A binder for this site has to cover greasy side chains while satisfying the charges among them. The helices of the target, a 3-hydroxyacyl-CoA dehydrogenase sequence from Actinomycetota, present tryptophan, phenylalanine and leucine alongside glutamate, lysine and arginine, with loops and a strand completing the surface. Burying nonpolar groups generally pays, whereas burying an unpartnered charge is costly.

The target sequence is: MLAFYLEPAPAEPVVVPAKLYLVPTPEYFGRDVEDYSDPEFLAQPSPLSELPEIQEWVTKFALSVVEIWGGRRSANQLARWCHRQVHQQLLVKSSTIKGAPKIRKIYISQPIEGVAETTVTLRIGERVRSLILRFEGVDKRWLCTELVLL

The starting binder is an antibody Fv: VH: QVQLVQSGAEVRKPGASVTVSCKTSGYNFEYYDVVWVRQAPGQGLEWMGVIKPKDGTTYFAQKFKGRVTLTRDTSTSTVFMELSSLRSDDTAIYYCARVMPLMPIPSDYNTLDFWGQGTLVTVSS VL: DIVMTQSPLSLPVTPGEAASISCRSSQSLLYSDGYNLLDWYLQKPGQSPQLLIYLASDRYTGVPHRFSGSGSGTEFTLKISRVEAEDVGVYYCMQSRPPSTFGQGTKVEIK

The predicted pose of the binder on its target:
Amino acid sequence: MLAFYLEPAPAEPVVVPAKLYLVPTPEYFGRDVEDYSDPEFLAQPSPLSELPEIQEWVTKFALSVVEIWGGRRSANQLARWCHRQVHQQLLVKSSTIKGAPKIRKIYISQPIEGVAETTVTLRIGERVRSLILRFEGVDKRWLCTELVLL
Amino acid sequence: QVQLVQSGAEVRKPGASVTVSCKTSGYNFEYYDVVWVRQAPGQGLEWMGVIKPKDGTTYFAQKFKGRVTLTRDTSTSTVFMELSSLRSDDTAIYYCARVMPLMPIPSDYNTLDFWGQGTLVTVSS
Amino acid sequence: DIVMTQSPLSLPVTPGEAASISCRSSQSLLYSDGYNLLDWYLQKPGQSPQLLIYLASDRYTGVPHRFSGSGSGTEFTLKISRVEAEDVGVYYCMQSRPPSTFGQGTKVEIK
């Protein structure tokens, strides 16, 4: 019953960046590393069919981020789902926002197979701000490689 | 602050119905499922059912199917539990609790991170 | 329904000593996604339950590090490395996939 389901965007050939097996510590993704072909050296991209449904993933991730900012959830819960630098950002920003930011809309663009660029609009107090999230599909999961609150 | 505040204690006779409300605040109501759990005096915890506030979808433990109804009012961020055909062994404290969204996906986990204060329902003849 | 069995049901402890509570399920809680769907809750006297451990071993925010969960499949353990007076209450394991089921509870008290 528990399975990873994807509703794929139009499939493209998996571009083979240099491949890396993910071990307990997430590697830095989104660096400009275009020519790695050794699967033992770099994370392996996953086809959309092996990845979780992106809208549900982004929604749960954004809710977790909001809860971490509010101090109601440990940033370590997201350690497995974030690039190292994103996880460090969440650790630093933990418990820094009072109240509960309200999610207004979630916009998702998949410019290529295995990449999701998202904007989550949030009401924080009287302001509407944008949470920008980038996910890369690797090792049968979506890994958050960029997180920016504008 | 996340809060789940329940309605006050109720007394009913066997055969009647009761409705307990659970008013939520401090979070995005429609994104967090709500579970109901009860506890008879001196006894353990018993999971009753869950409601998804976004669309009203519900799921119940087999023991309660047919007697429990869960509804919500999104304009007031409130969930309602109605238990019908009450029996004396329905005397219990009834709790609402919020489901914490968990990675990974697509799993439907029922981890309960915030709980209401409980509502005592007494069924006596 | 998945039956959850706790032992012991009563656990008198001396402050500062370790405590261990076992929980066994009638079916494996290790699902194909690699997670054990098992939570631990504490109900202090006169209070609502509170979450301690989820996914068998992950500590909820604010829970002291003296609490730890372990186990996989059908056998799970909650350990309290140094019991404090504030740790008294009833501990419940729960399998966390709907319809969820609780163990009977383990009452921890100071002797």

Residues are numbered sequentially along each chain, and the binder's are labelled heavy or light. Every structure and binding effect here is computed rather than measured. Each design is compared with the baseline, the best design up to that point, which is initially the starting Fv.

Assuming the binder acquires light D58E, the complex is predicted to be about as stable as before. Neither aspartate nor the longer glutamate at this CDR-L2 position holds a steady contact with the target, although the pose shifts. The baseline stays.

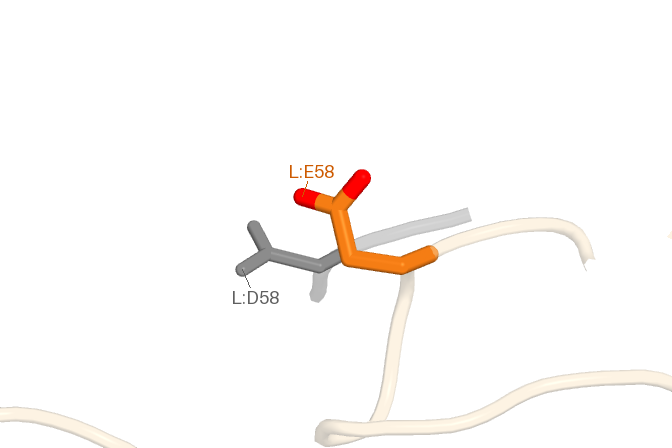
Light D58E, with no target residue close enough to draw; close-ups show the old side chain in gray, the new in orange and target residues in blue. Each close-up shows one of several predicted models, with close polar atoms joined by dashes; the discussion ignores those that don't recur across predictions.

Heavy Y31S is predicted to weaken binding greatly. In CDR-H1, the tyrosine rests against the target's T59, L63 and I103, a largely nonpolar patch well suited to an aromatic face. With serine, the model cannot place the binder reliably, plausibly because so little side chain remains to cover that patch.

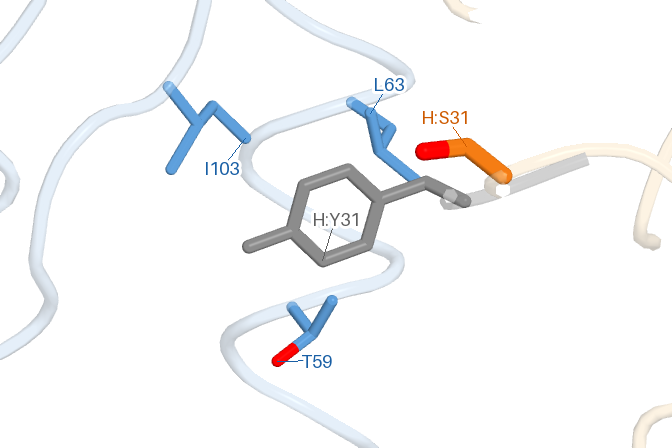
Heavy Y31S beside target T59, L63 and I103.

With heavy Y31K, the modelled binder appears to hold the target far less tightly. Again no dependable pose emerges. Lysine has the length that serine lacks, but a flexible chain ending in a charge is probably a poor substitute for a flat ring against the target's L63 and I103.

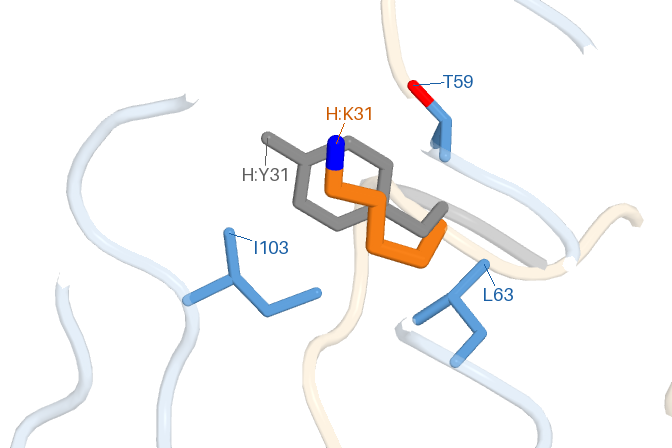
Heavy Y31K, laid onto the baseline pose, with target T59, L63 and I103.

The computed interaction between the target and the light L37D variant is essentially unaffected. This CDR-L1 position makes no lasting contact as leucine or aspartate. The pose shifts: light T61 leaves the target's R72, while light Y54 hydrogen-bonds to target Q77 and heavy Y32 settles against target E67. The mutation is not kept.

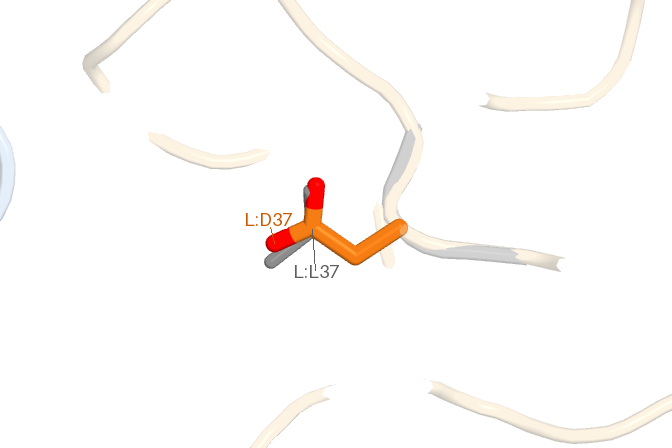
Light L37D, with the old binder laid onto the new pose and no target residue near enough to draw.

The heavy I105A change seems to do little to predicted binding. In CDR-H3, the isoleucine lies against the target's P52 and W57, whereas alanine only grazes target K60. Heavy Y32 and light Y54 gain contact with target E67 and Q77, respectively. Either these gains compensate or the isoleucine contributes little, and the baseline stands.

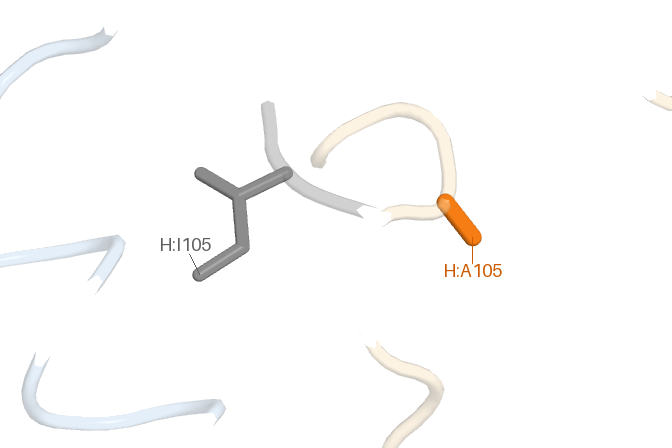
Heavy I105A, with the old binder laid onto the new pose and no target residue within drawing range.

The heavy Y31T variant, modelled with the target, is seemingly a much weaker binder. It has no trustworthy pose. Threonine offers a hydroxyl and a methyl group, yet fares like serine and lysine, suggesting that the tyrosine's broad ring is what the target's T59, L63 and I103 need.

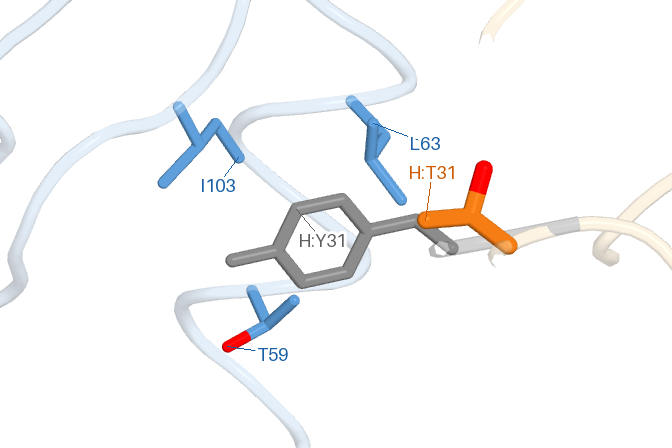
Heavy Y31T with target T59, L63 and I103.

If the binder takes on heavy I105Y, the complex is expected to be roughly as stable as the baseline. Tyrosine keeps the contacts with target P52 and W57 and adds target E56, while heavy Y32 gains contact with target E67. Since alanine and tyrosine both match isoleucine, size seems to matter little here. Isoleucine stays.

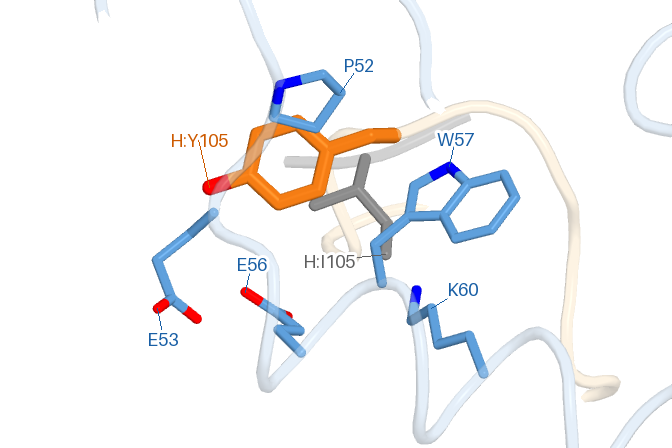
Heavy I105Y among target P52, E53, E56, W57 and K60.

Heavy F114P is predicted to weaken binding sharply. The phenylalanine, at the base of CDR-H3, lies against the target's R72, and aromatic rings make good partners for arginine. With proline, the binder's placement becomes uncertain. Proline removes the aromatic ring and also constrains the backbone, so either effect could be responsible.

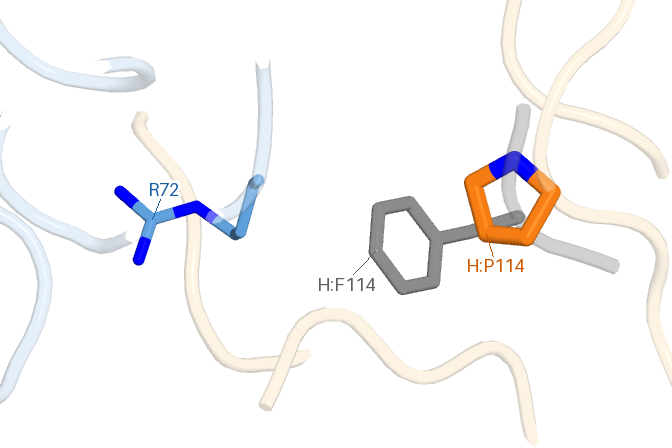
Heavy F114P next to target R72.

With heavy N28Y, the binder appears in the model to bind much less tightly. The CDR-H1 asparagine sits against the target's K102 and hydrogen-bonds to the backbone of target I103. Tyrosine yields no convincing pose, perhaps because its ring is too large for a position so close to the target's strand.

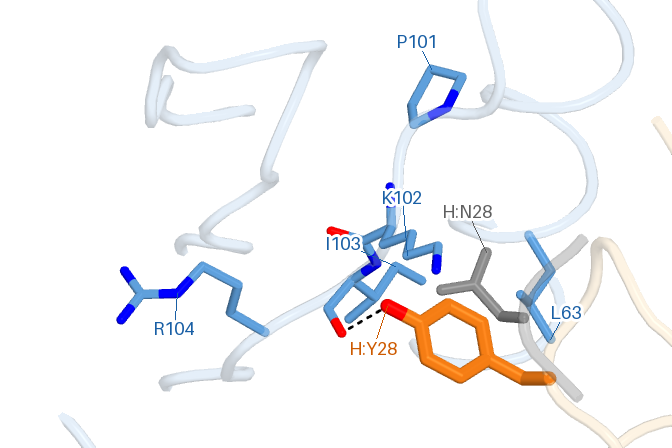
Heavy N28Y with target L63, P101, K102, I103 and R104.

The predicted interaction between the target and the heavy Y32W variant suffers badly. This CDR-H1 tyrosine does two jobs, contacting the target's L63 and hydrogen-bonding to target E67. The tryptophan variant cannot be placed with confidence. Its wider ring system, with a hydrogen-bond donor in a different place, probably fails to reproduce that fit.

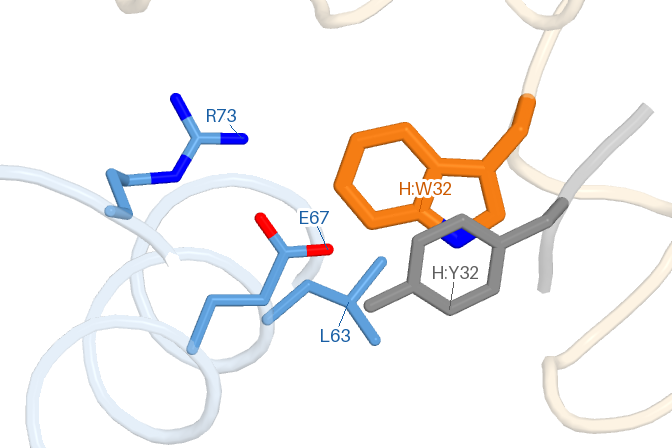
Heavy Y32W beside target L63, E67 and R73.

The heavy N28F change seems to hurt predicted binding severely. As with tyrosine, no reliable pose remains. Phenylalanine is bulky and has no polar group to replace the asparagine's bond to the backbone of target I103. The shared result points to the ring as the likely problem, with or without a hydroxyl.

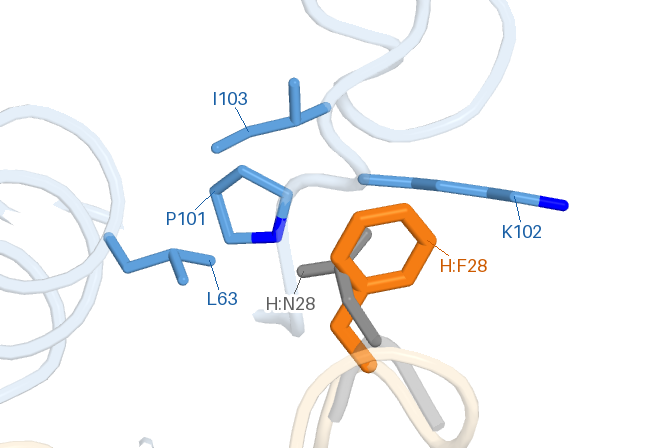
Heavy N28F near target L63, P101, K102 and I103.

Modelled in complex, the heavy N28D variant is seemingly a much stronger binder. Aspartate has nearly the shape of asparagine and retains both the contact with target K102 and the hydrogen bond to the I103 backbone. Its negative charge may suit the neighbouring lysine, although no salt bridge is seen.

Elsewhere, heavy V2 gains contact with target R72 and heavy Y32 with target E67, while heavy P104 replaces heavy I105 against target W57. This design becomes the baseline, and heavy N28D is carried forward.

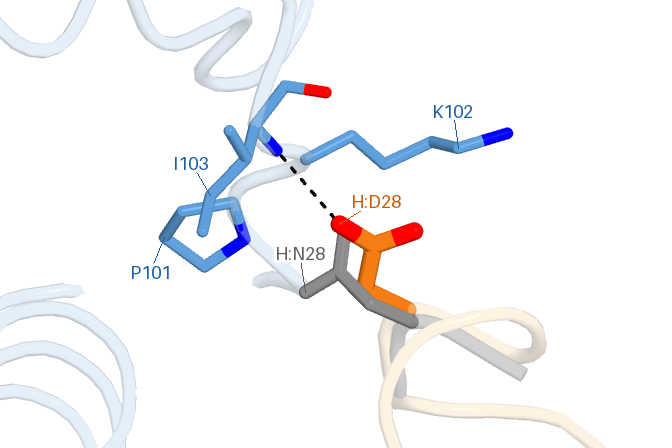
Heavy N28D with target P101, K102 and I103.

Assuming the new baseline acquires heavy D55S, the complex should be about as stable as before, by prediction. Neither residue at this CDR-H2 position engages the target steadily, which probably explains why removing the charge matters so little. The mutation is dropped.

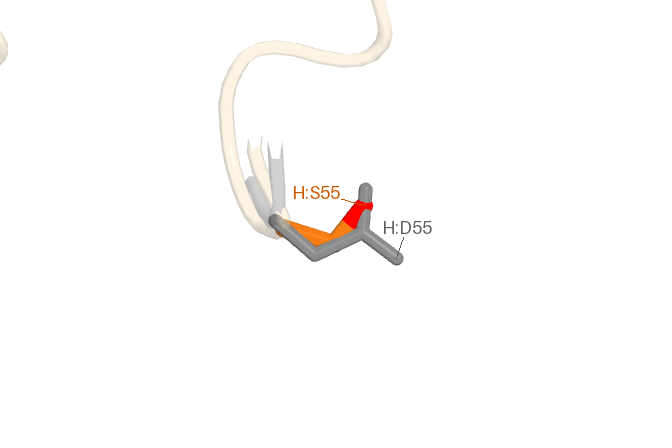
Heavy D55S, with no target residue close enough to show.

Light T61Q is predicted to leave binding much the same. In the current baseline, this CDR-L2 threonine touches the target's R72 and R73 and hydrogen-bonds to the backbone of target R72 and S74. Glutamine lies along all of these but keeps only the bond to S74. The pose shifts, and heavy D108 bonds to the backbone of target L6. Either polar side chain seems adequate, and threonine stays.

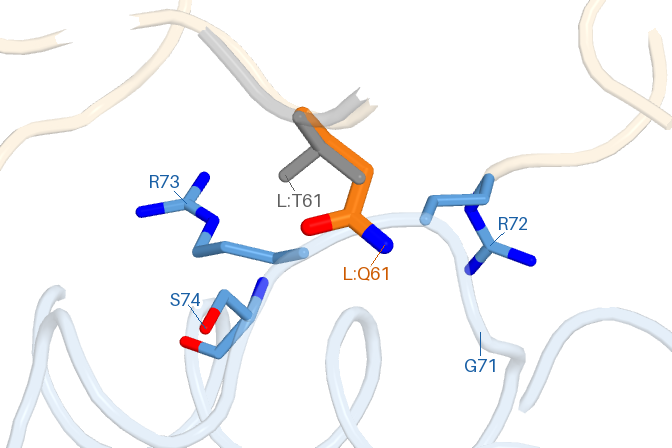
Light T61Q, with the old binder laid onto the new pose, beside target G71, R72, R73 and S74.

With heavy L102F, the modelled binder appears to grip the target less tightly. Leucine and phenylalanine alike only brush the target's K60 and R73 from this CDR-H3 position. However, the pose shifts and heavy I105 loses its backbone hydrogen bond to target K60. The larger ring may unsettle the loop without earning contact in return.

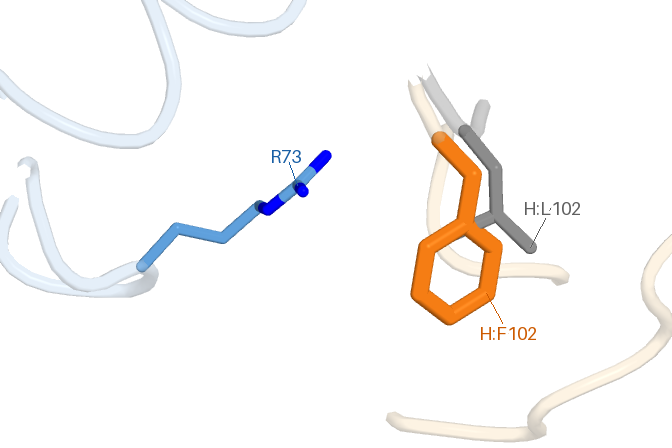
Heavy L102F next to target R73.

The computed interaction between the target and the heavy M100L variant benefits. Both side chains make only glancing contact with target R73, so direct contacts do not explain the gain. Branched leucine may instead seat CDR-H3 differently: heavy P101 now rests on target K60, and the heavy M103 backbone hydrogen-bonds to that lysine.

Meanwhile, heavy P101 gives up its backbone bond to target R73, heavy P104 leaves target W57, and heavy R98 lies near the like charge of target R73 instead of R72. Heavy M100L joins heavy N28D in the baseline.

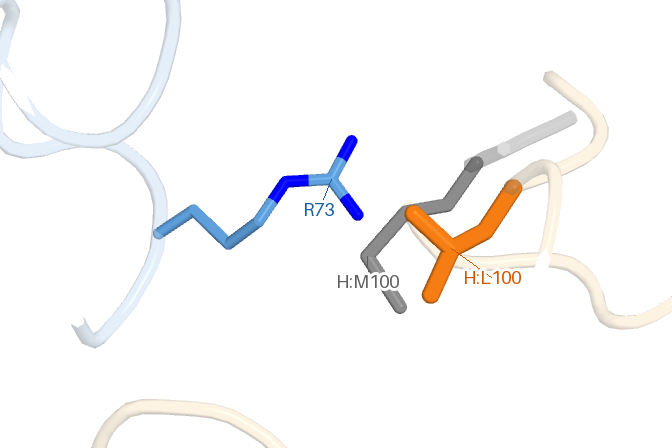
Heavy M100L beside target R73.

The heavy L102W change seems to hurt considerably in the model. In this baseline, the leucine's backbone hydrogen-bonds to target K60, whereas tryptophan merely skims target K60, R73 and Q77. The pose shifts, heavy P101 and M103 lose their hold on K60, and heavy P101 and R98 regain their earlier relationships with target R73 and R72. As with phenylalanine, aromatic bulk appears to pull the loop away from the lysine.

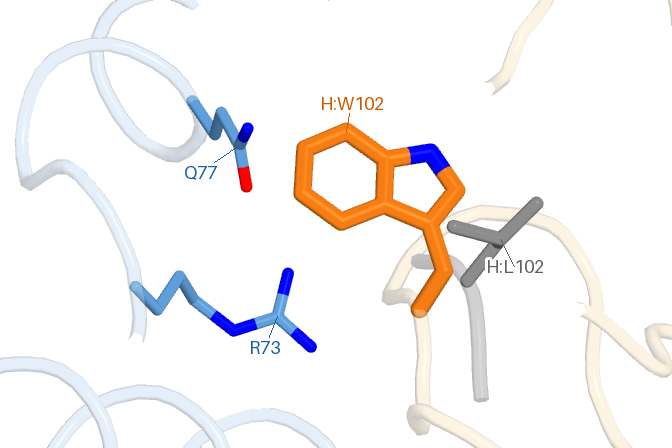
Heavy L102W with target R73 and Q77.

The best design overall is heavy N28D+M100L, which has a confidently modelled interface and is predicted to bind far better than the start.

Its sequence is: VH: QVQLVQSGAEVRKPGASVTVSCKTSGYDFEYYDVVWVRQAPGQGLEWMGVIKPKDGTTYFAQKFKGRVTLTRDTSTSTVFMELSSLRSDDTAIYYCARVLPLMPIPSDYNTLDFWGQGTLVTVSS VL: DIVMTQSPLSLPVTPGEAASISCRSSQSLLYSDGYNLLDWYLQKPGQSPQLLIYLASDRYTGVPHRFSGSGSGTEFTLKISRVEAEDVGVYYCMQSRPPSTFGQGTKVEIK

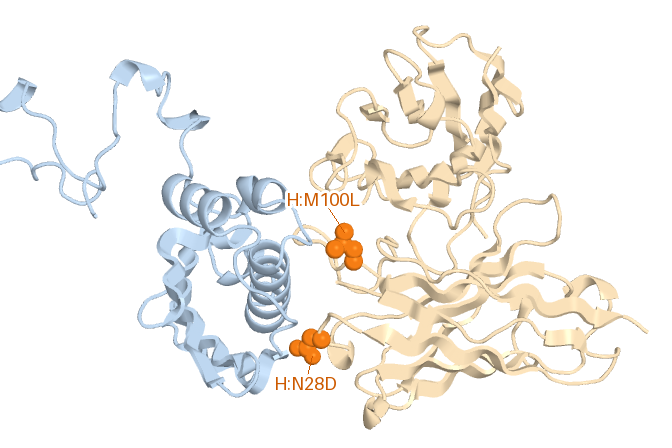
The whole final complex, with the target pale blue, the binder pale orange and the side chains that differ from the start as orange spheres.

The predictions favor a closely fitted CDR-H1. Heavy 28 wants a small polar residue against the target's K102 and I103 backbone, with aspartate the best tried. Heavy 31 wants its tyrosine over target T59, L63 and I103, and heavy 32 its tyrosine between target L63 and E67.

In CDR-H3, they favor leucine at heavy 100 and 102, with the loop's backbone hydrogen-bonded to target K60. Heavy M103 nestles among target W57, F61, L78 and W81, heavy P104 meets W81, and heavy R98 forms a salt bridge with target E67. These look important, though none was mutated. Heavy 105, light 61 and heavy 55 tolerate the changes tried. So do light 37 and 58, although both were varied only in the starting design, and light D58 pairs with target R80 in the final model.

The predictions argue against aromatic rings at heavy 28 or 102, small or charged replacements at heavy 31, tryptophan at heavy 32 and proline at heavy 114.